# Mutating a nanobody against a putative aromatic pathway regulator

Our target was a putative aromatic pathway regulator from Rhodobacterales, possibly just one domain of it.

The target sequence: MTVTFRAARADDVPAVMALLMEDRAPGAQPVRDDDPVQMYLAMIADGTTQLVVGWRAGEVVACYHLTILHLVSPSTPIRAQVESVRVRADLRGQGIGAAMMRDAEDRARAADATLMQFTSNASRGDAHRFYERLGFKATHAGFKKDLISR

The starting nanobody, numbered sequentially along its chain: QVQLQESGGGLVQAGGSLRLSCAASGRTISDYNVGWFRQAPGKEREFVATISASRGRTYYTDSVKGRFTISRDNAKNTVYLQMNSLKPDDTAVYYCAAYGAPKDSSGRSIGTAYWGQGTQVTVSS

The predicted pose of the binder on its target:
Amino acid sequence: MTVTFRAARADDVPAVMALLMEDRAPGAQPVRDDDPVQMYLAMIADGTTQLVVGWRAGEVVACYHLTILHLVSPSTPIRAQVESVRVRADLRGQGIGAAMMRDAEDRARAADATLMQFTSNASRGDAHRFYERLGFKATHAGFKKDLISR
Amino acid sequence: QVQLQESGGGLVQAGGSLRLSCAASGRTISDYNVGWFRQAPGKEREFVATISASRGRTYYTDSVKGRFTISRDNAKNTVYLQMNSLKPDDTAVYYCAAYGAPKDSSGRSIGTAYWGQGTQVTVSS
């Protein structure tokens, strides 16, 4: 299996959105009507987040977002935040997720991060076990507040 | 499924104009975001312009702003790229893509991207 990881280009973004739309959780935020290519261009212009794609045989098969956080912190002044991790549904169980998280870890270490963190939907027990095997610990609660309705 | 066919490419002198068409069949083009991308020989495919499904918002790469205009004609189920003041650097194969955030009344995911086969644009000096 030969999956390579690289920074996304604008022409990858439709395929990335297709991955992100697979198997959305029942309580997920409403789907936006914005153009995902325009979302990507805004993200690039902001400059704080990188979209990375897993590439195999001419296709996008995986994706994740990576932000390197620089903080005033006594222990972890440089952290990697990972978001929106996806492997294409028909290709799960083939080690792509593990290879992707190793890629994220390599990029994080190259940026001198000493902590890699993310949040996961509490209802996804299978994802929980996967991350624990990779050395993650669920030590904190995540809190979310919807800012578009009252 | 939507099927896309580009047309309108050709050879033109610098400073000239072309209008590319992206004709859709099988599905209504206004249900999709539509983008134009281009690929010059030996280079990666790059973004040119998009028009959103919902409000028809447009966005352009910096190198084509003020020269290119993307538009949609729902009656003809077609998206256009009007290219004015063409430069040799605009030489490429131009592709349209339909891709979605719009809801599908059937409940199916419409996040799948559909690509046309491309049309060659060549701008001579």

All the structures and effects here were computed, and none was measured by experiment.

## S52H, Y99H and A113F

For binding to the target, S52H, Y99H and A113F together were predicted to be strongly detrimental. In the template, our best design so far, Y99 of CDR3 lay against target P14, D35, P36 and V37 and hydrogen-bonded to D35. Binder A113 also touched P14, while S52 in CDR2 only grazed target D35 and Q38. The variant could not be placed reliably, so we could not tell whether lost contacts or added bulk mattered more.

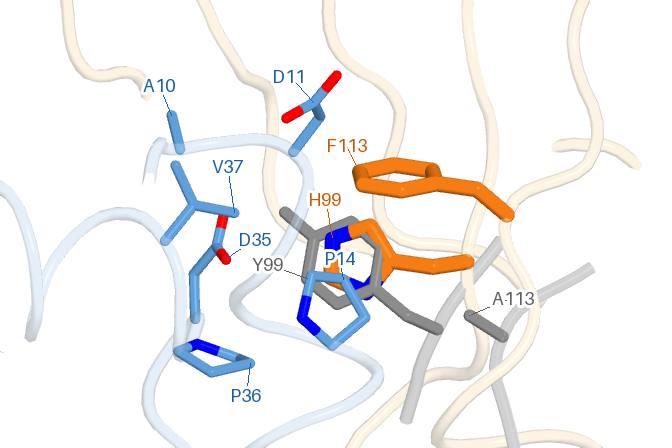
Y99H and A113F near target P14, D35, P36 and V37, with old side chains gray, new ones orange and target residues blue. Each close-up shows one of several predicted models, with close polar atoms joined by dashes; the description keeps to bonds found in a majority of the models.

## A101R, P102V and A113V

With the CDR3 mutations A101R, P102V and A113V included, the binder was expected to outbind the template by a wide margin. Where alanine had merely brushed target V31, R101 rested against M21 and V31, hydrogen-bonded to the backbone of V31 and R32, and formed a salt bridge with D33. Binder V113 kept the contact with target P14, plausibly adding nonpolar surface, while position 102 made no lasting contact before or after. We could not divide the credit, and all three entered the template.

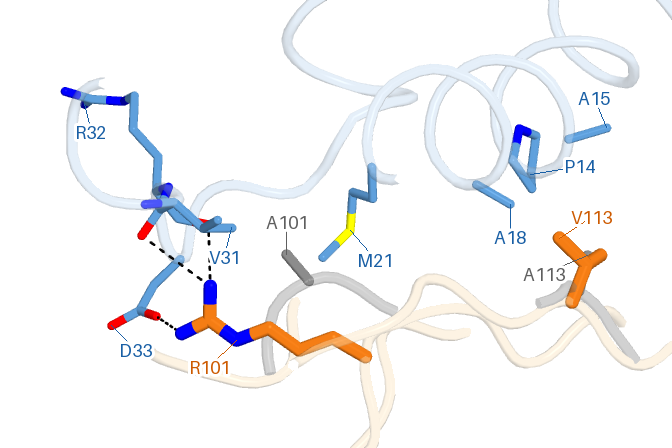
A101R and A113V near target P14, M21, V31, R32 and D33, with the old binder laid onto the new pose.

## N33D, Y99F and G111P

Predicted binding after N33D, Y99F and G111P was far worse than the template's, and no trustworthy pose emerged. Binder N33, in CDR1, had sat against target D35, so aspartate probably brought like charges together. Phenylalanine lacked the hydroxyl Y99 could offer that same D35, and proline may have constrained CDR3 where G111 skimmed target A18 and M21.

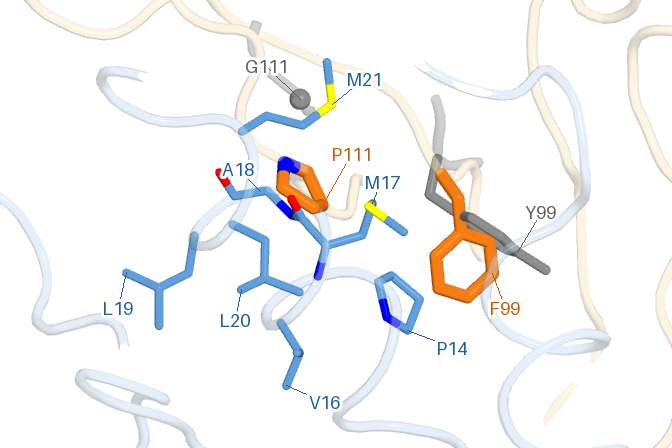
Y99F and G111P, laid onto the template's pose, near target P14, A18 and M21.

## N33G and Y59W

For the variant with N33G and Y59W, the modelled interface bound far worse and had no settled arrangement. Glycine removed the side chain that had met target D35. In CDR2, Y59 had leaned on Q38 and L41 of a target helix, where a larger ring may have fitted poorly.

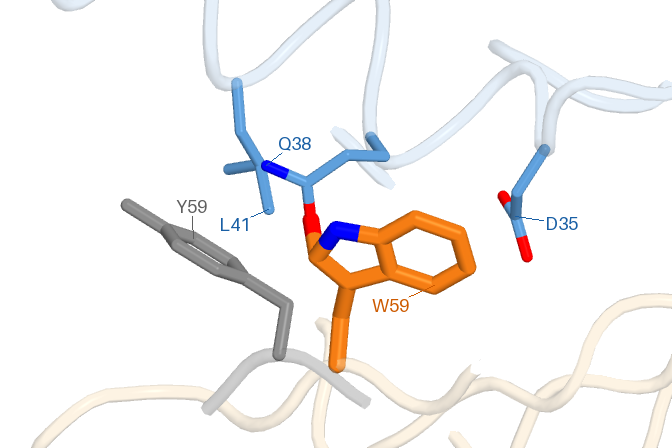
Y59W beside target D35, Q38 and L41.

## R57S, R101A and I110W

Relative to the template, R57S, R101A and I110W made a much poorer predicted binder. In CDR2, S57 kept the backbone hydrogen bond to target Q38. In CDR3, W110 reached target M21, Q29 and P30, where isoleucine had only grazed M21. But A101 gave up the arginine's contacts, including the salt bridge to target D33. Perhaps the new packing could not replace that charge pairing, though the other mutations may have carried costs of their own.

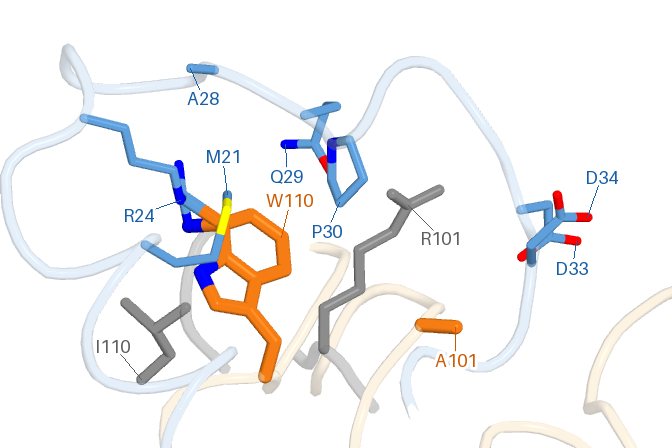
I110W and R101A near target M21, Q29, P30 and D33, with the old binder laid onto the new pose.

## Y99W and G111A

The pair Y99W and G111A was computed to be highly detrimental to binding, and left the pose uncertain. Tryptophan stayed aromatic, but its shape and hydrogen-bond donor may not have suited the space by target P14, D35, P36 and V37. Alanine also added a methyl group where glycine had passed close to target A18 and M21.

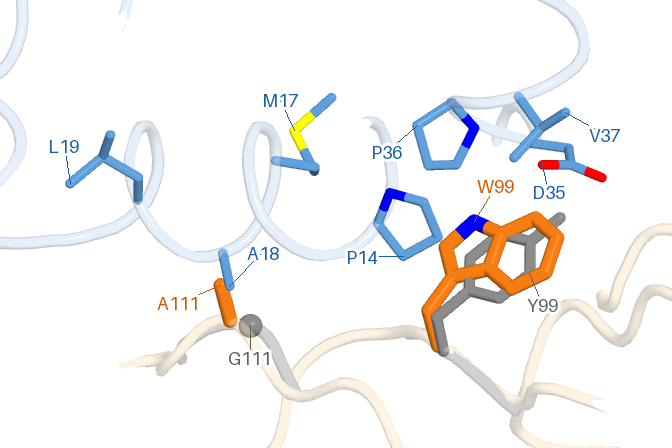
Y99W and G111A, laid onto the template's pose, near target P14, A18, D35 and V37.

## S52T and Y99G

Carrying S52T and Y99G, the binder was expected to fall far short of the template. Threonine was a modest change at the fringe of target D35 and Q38. Glycine, however, removed the whole ring that had covered target P14, P36 and V37, along with its hydrogen bond to D35. That seemed the likelier cause, although we had no dependable pose to inspect.

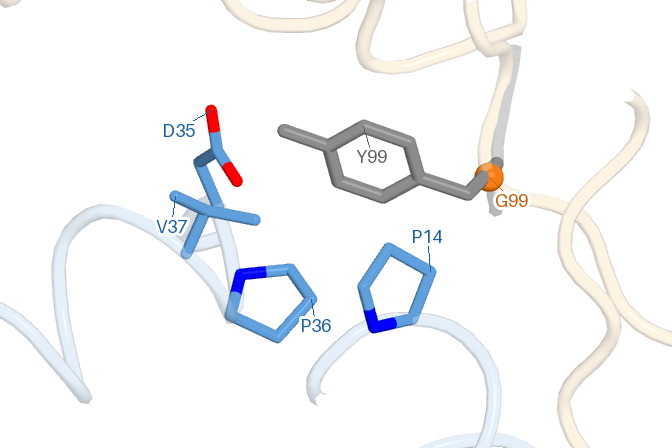
Y99G, laid onto the template's pose, near target P14, D35, P36 and V37.

## T50I, Y59F and V113P

After T50I, Y59F and V113P, modelled binding was much weaker than the template's, with no convincing placement on the target. T50 in CDR2 had hydrogen-bonded to target D35, which an isoleucine side chain could not do. Binder position 59 lost its hydroxyl near target Q38, and proline may have bent CDR3 beside target P14. Any of these could have contributed.

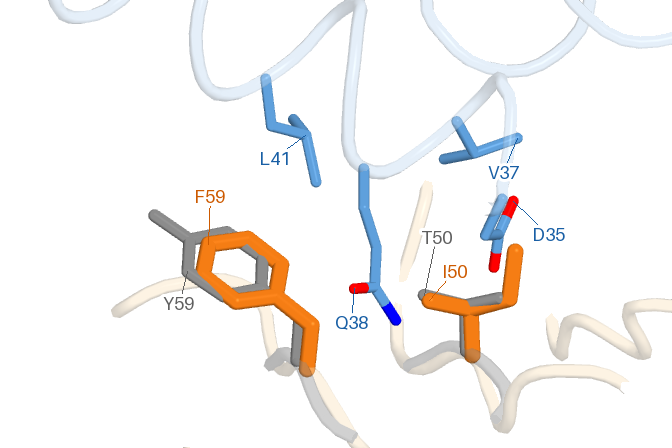
Y59F and T50I, laid onto the template's pose, near target D35, V37, Q38 and L41.

## N33I and Y99N

With N33I and Y99N, the interface was predicted to bind far worse, and its geometry was unresolved. Both mutations altered neighbors of target D35. Isoleucine offered that carboxylate only hydrocarbon, while asparagine was probably too short to span target P14 and V37 as the tyrosine had.

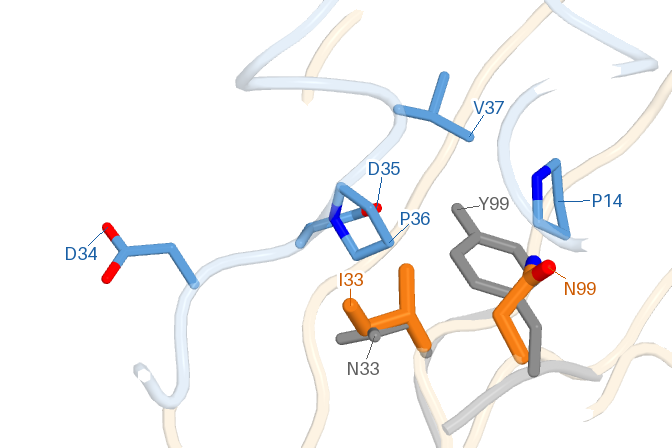
Y99N and N33I, laid onto the template's pose, near target P14, D35, P36 and V37.

## N33K and S52H

Against the template, N33K and S52H gave a much poorer binder in the prediction. You might expect lysine to welcome target D35, which N33 had touched, yet no credible pose appeared. Perhaps there was too little room for lysine, or for histidine where S52 had just reached target D35 and Q38.

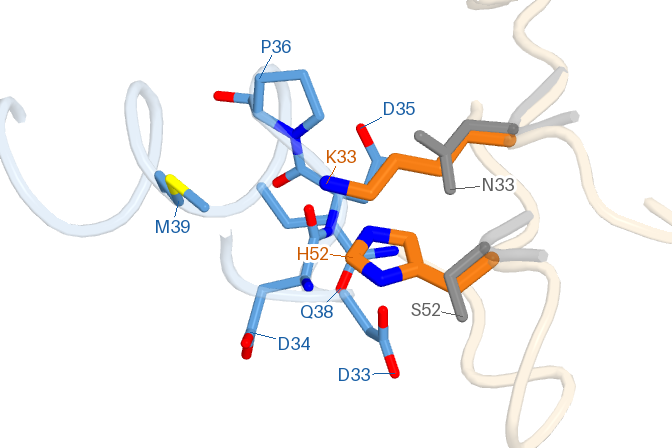
N33K and S52H, laid onto the template's pose, near target D33, D35 and Q38.

## S54K and R101A

For target binding, S54K and R101A were predicted to be beneficial. In CDR2, S54 had touched target D33, whereas K54 had no persistent partner. Binder A101 touched target M21 but lost the arginine's links to V31, R32 and D33.

Now, R101A had also been part of a losing step, so what differed? This time the binder's R55, itself unchanged, formed a salt bridge with target D33. That suggested the acidic loop residue could take its positive partner from either CDR. Neither mutation was tested alone, and both entered the template.

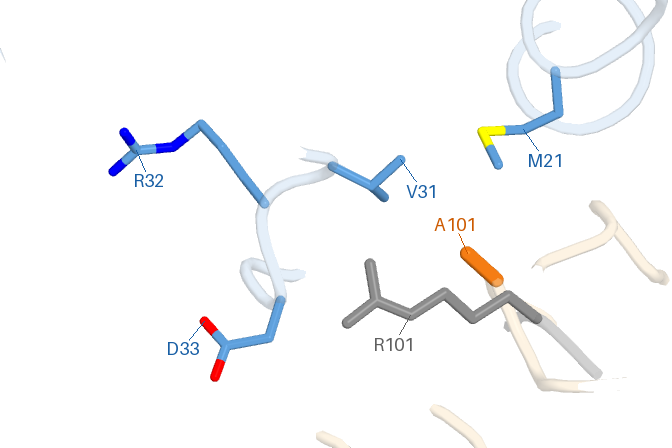
R101A near target M21, V31, R32 and D33.

## Y59W and Y99H

With Y59W and Y99H in place, the binder was expected to underperform the new template badly. W59 touched target Q38, just as the tyrosine had. H99 held on to target P14 and P36 but lost V37 and D35, hydrogen bond included. The visible damage was thus at binder position 99, where the smaller ring apparently lacked the reach.

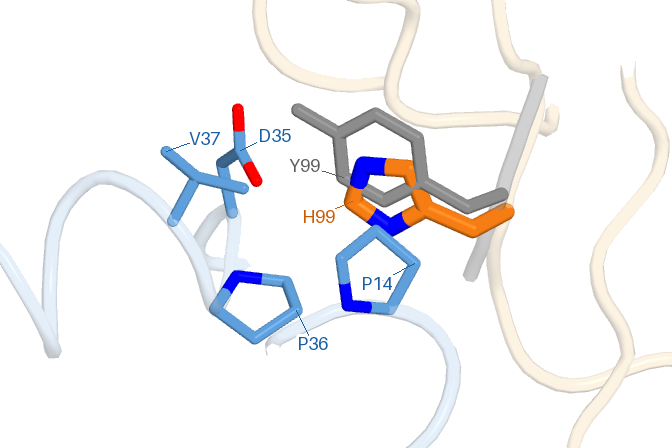
Y99H near target P14, D35, P36 and V37.

## Y59R and Y99L

Computed binding after Y59R and Y99L fell far below the template's, without a reliable pose. Arginine replaced the ring beside target Q38 with a flexible, charged chain. Leucine might have suited the nonpolar target P14 and V37, but its side chain could not hydrogen-bond to D35.

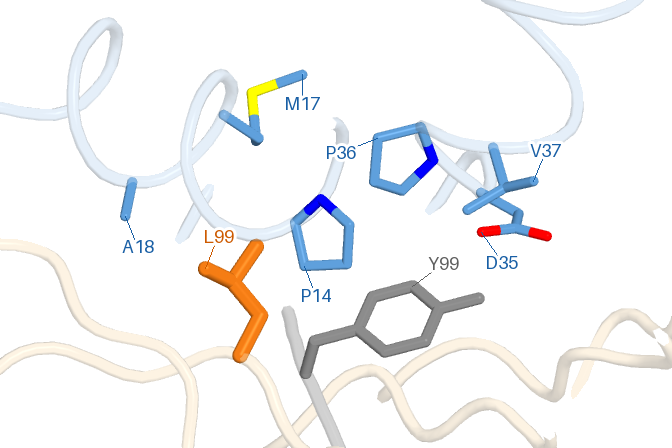
Y99L near target P14, D35, P36 and V37.

## N33Y and S109E

For the N33Y and S109E variant, the predicted interface bound much worse. Binder Y33 left target D35, instead touching P36 and hydrogen-bonding to the backbone of R32. In CDR3, E109 grazed target M21 as serine had, but also the acidic E22 and D23, which may have repelled it.

Elsewhere, binder F37 shifted from target A10 to P14, Y59 picked up D35, and Y99 no longer rested against D35 or V37. The new contacts seemed to come at the expense of the central fit.

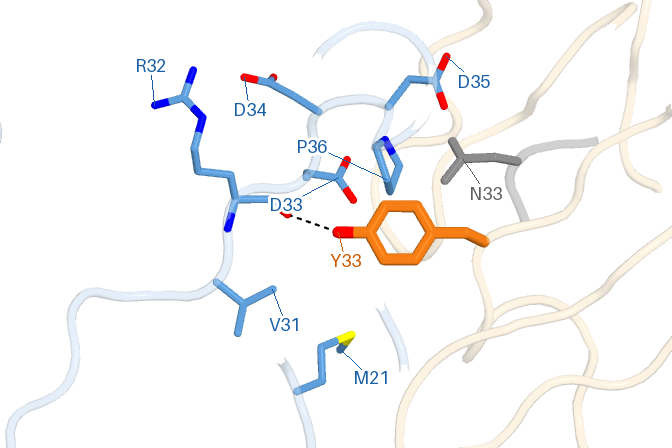
N33Y near target R32, D35 and P36.

## N33D, S109T and G111A

Compared with the template, N33D, S109T and G111A made a far poorer predicted binder, whose position could not be pinned down. Aspartate again risked repelling target D35. The other mutations each added a methyl group to CDR3 where it had lightly touched target M21, so crowding was also possible.

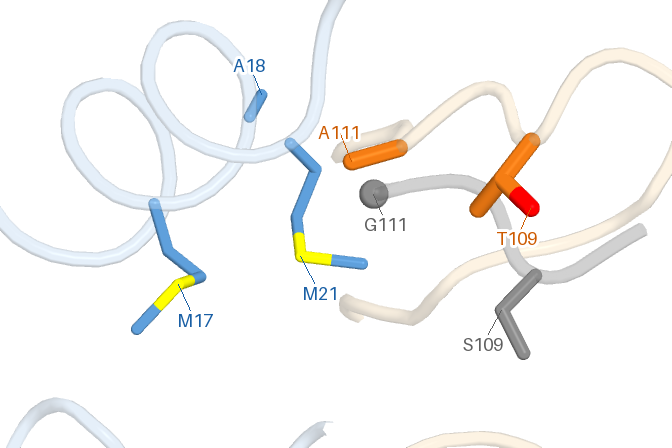
G111A and S109T near target M17, A18 and M21.

## The design that came through

The best design overall came from the S54K and R101A step: QVQLQESGGGLVQAGGSLRLSCAASGRTISDYNVGWFRQAPGKEREFVATISAKRGRTYYTDSVKGRFTISRDNAKNTVYLQMNSLKPDDTAVYYCAAYGAVKDSSGRSIGTVYWGQGTQVTVSS

It differed from the start by S54K, P102V and A113V, since position 101 had returned to alanine. Its predicted binding was far better than the start's, and its interface was modelled with confidence. Of those residues, only V113 steadily touched the target, so direct contacts explained the gain only in part.

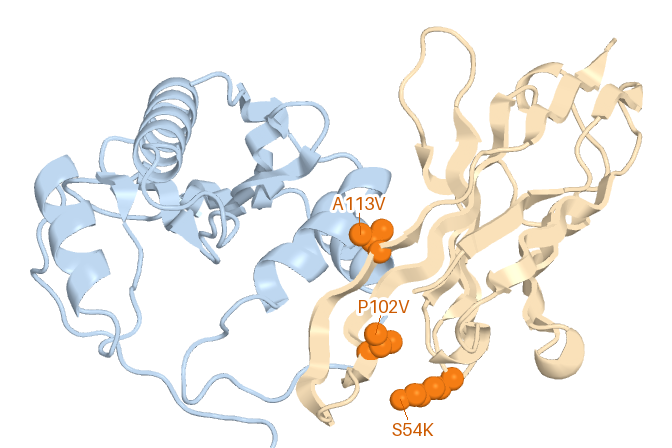
The final complex, with the target pale blue, the binder pale orange and side chains that differ from the start as orange spheres.

## What this target wanted

So what did the predictions favor? At the center, they favored tyrosine at binder position 99, covering target P14, P36 and V37 while hydrogen-bonding to D35. Around it they favored compact, neutral, polar N33 and T50 facing D35, and Y59 against Q38. Both improving steps gave target D33 an arginine partner, first R101 and then R55. Small nonpolar side chains served at the edges, with binder V113 on target P14 and A101 on M21.

The framework, never mutated, carried the rest. Binder E44 and R45 formed salt bridges with target R9 and D11, respectively. Aromatic F37 covered target A10 and D11, W115 met D11, and F47 lay against V37 and L41.

The predictions argued against replacing binder Y99, N33 or Y59, bringing negative charge near the target's acidic residues, or enlarging binder S52 or G111. Because mutations always came in groups, those warnings rested on recurring patterns rather than isolated tests.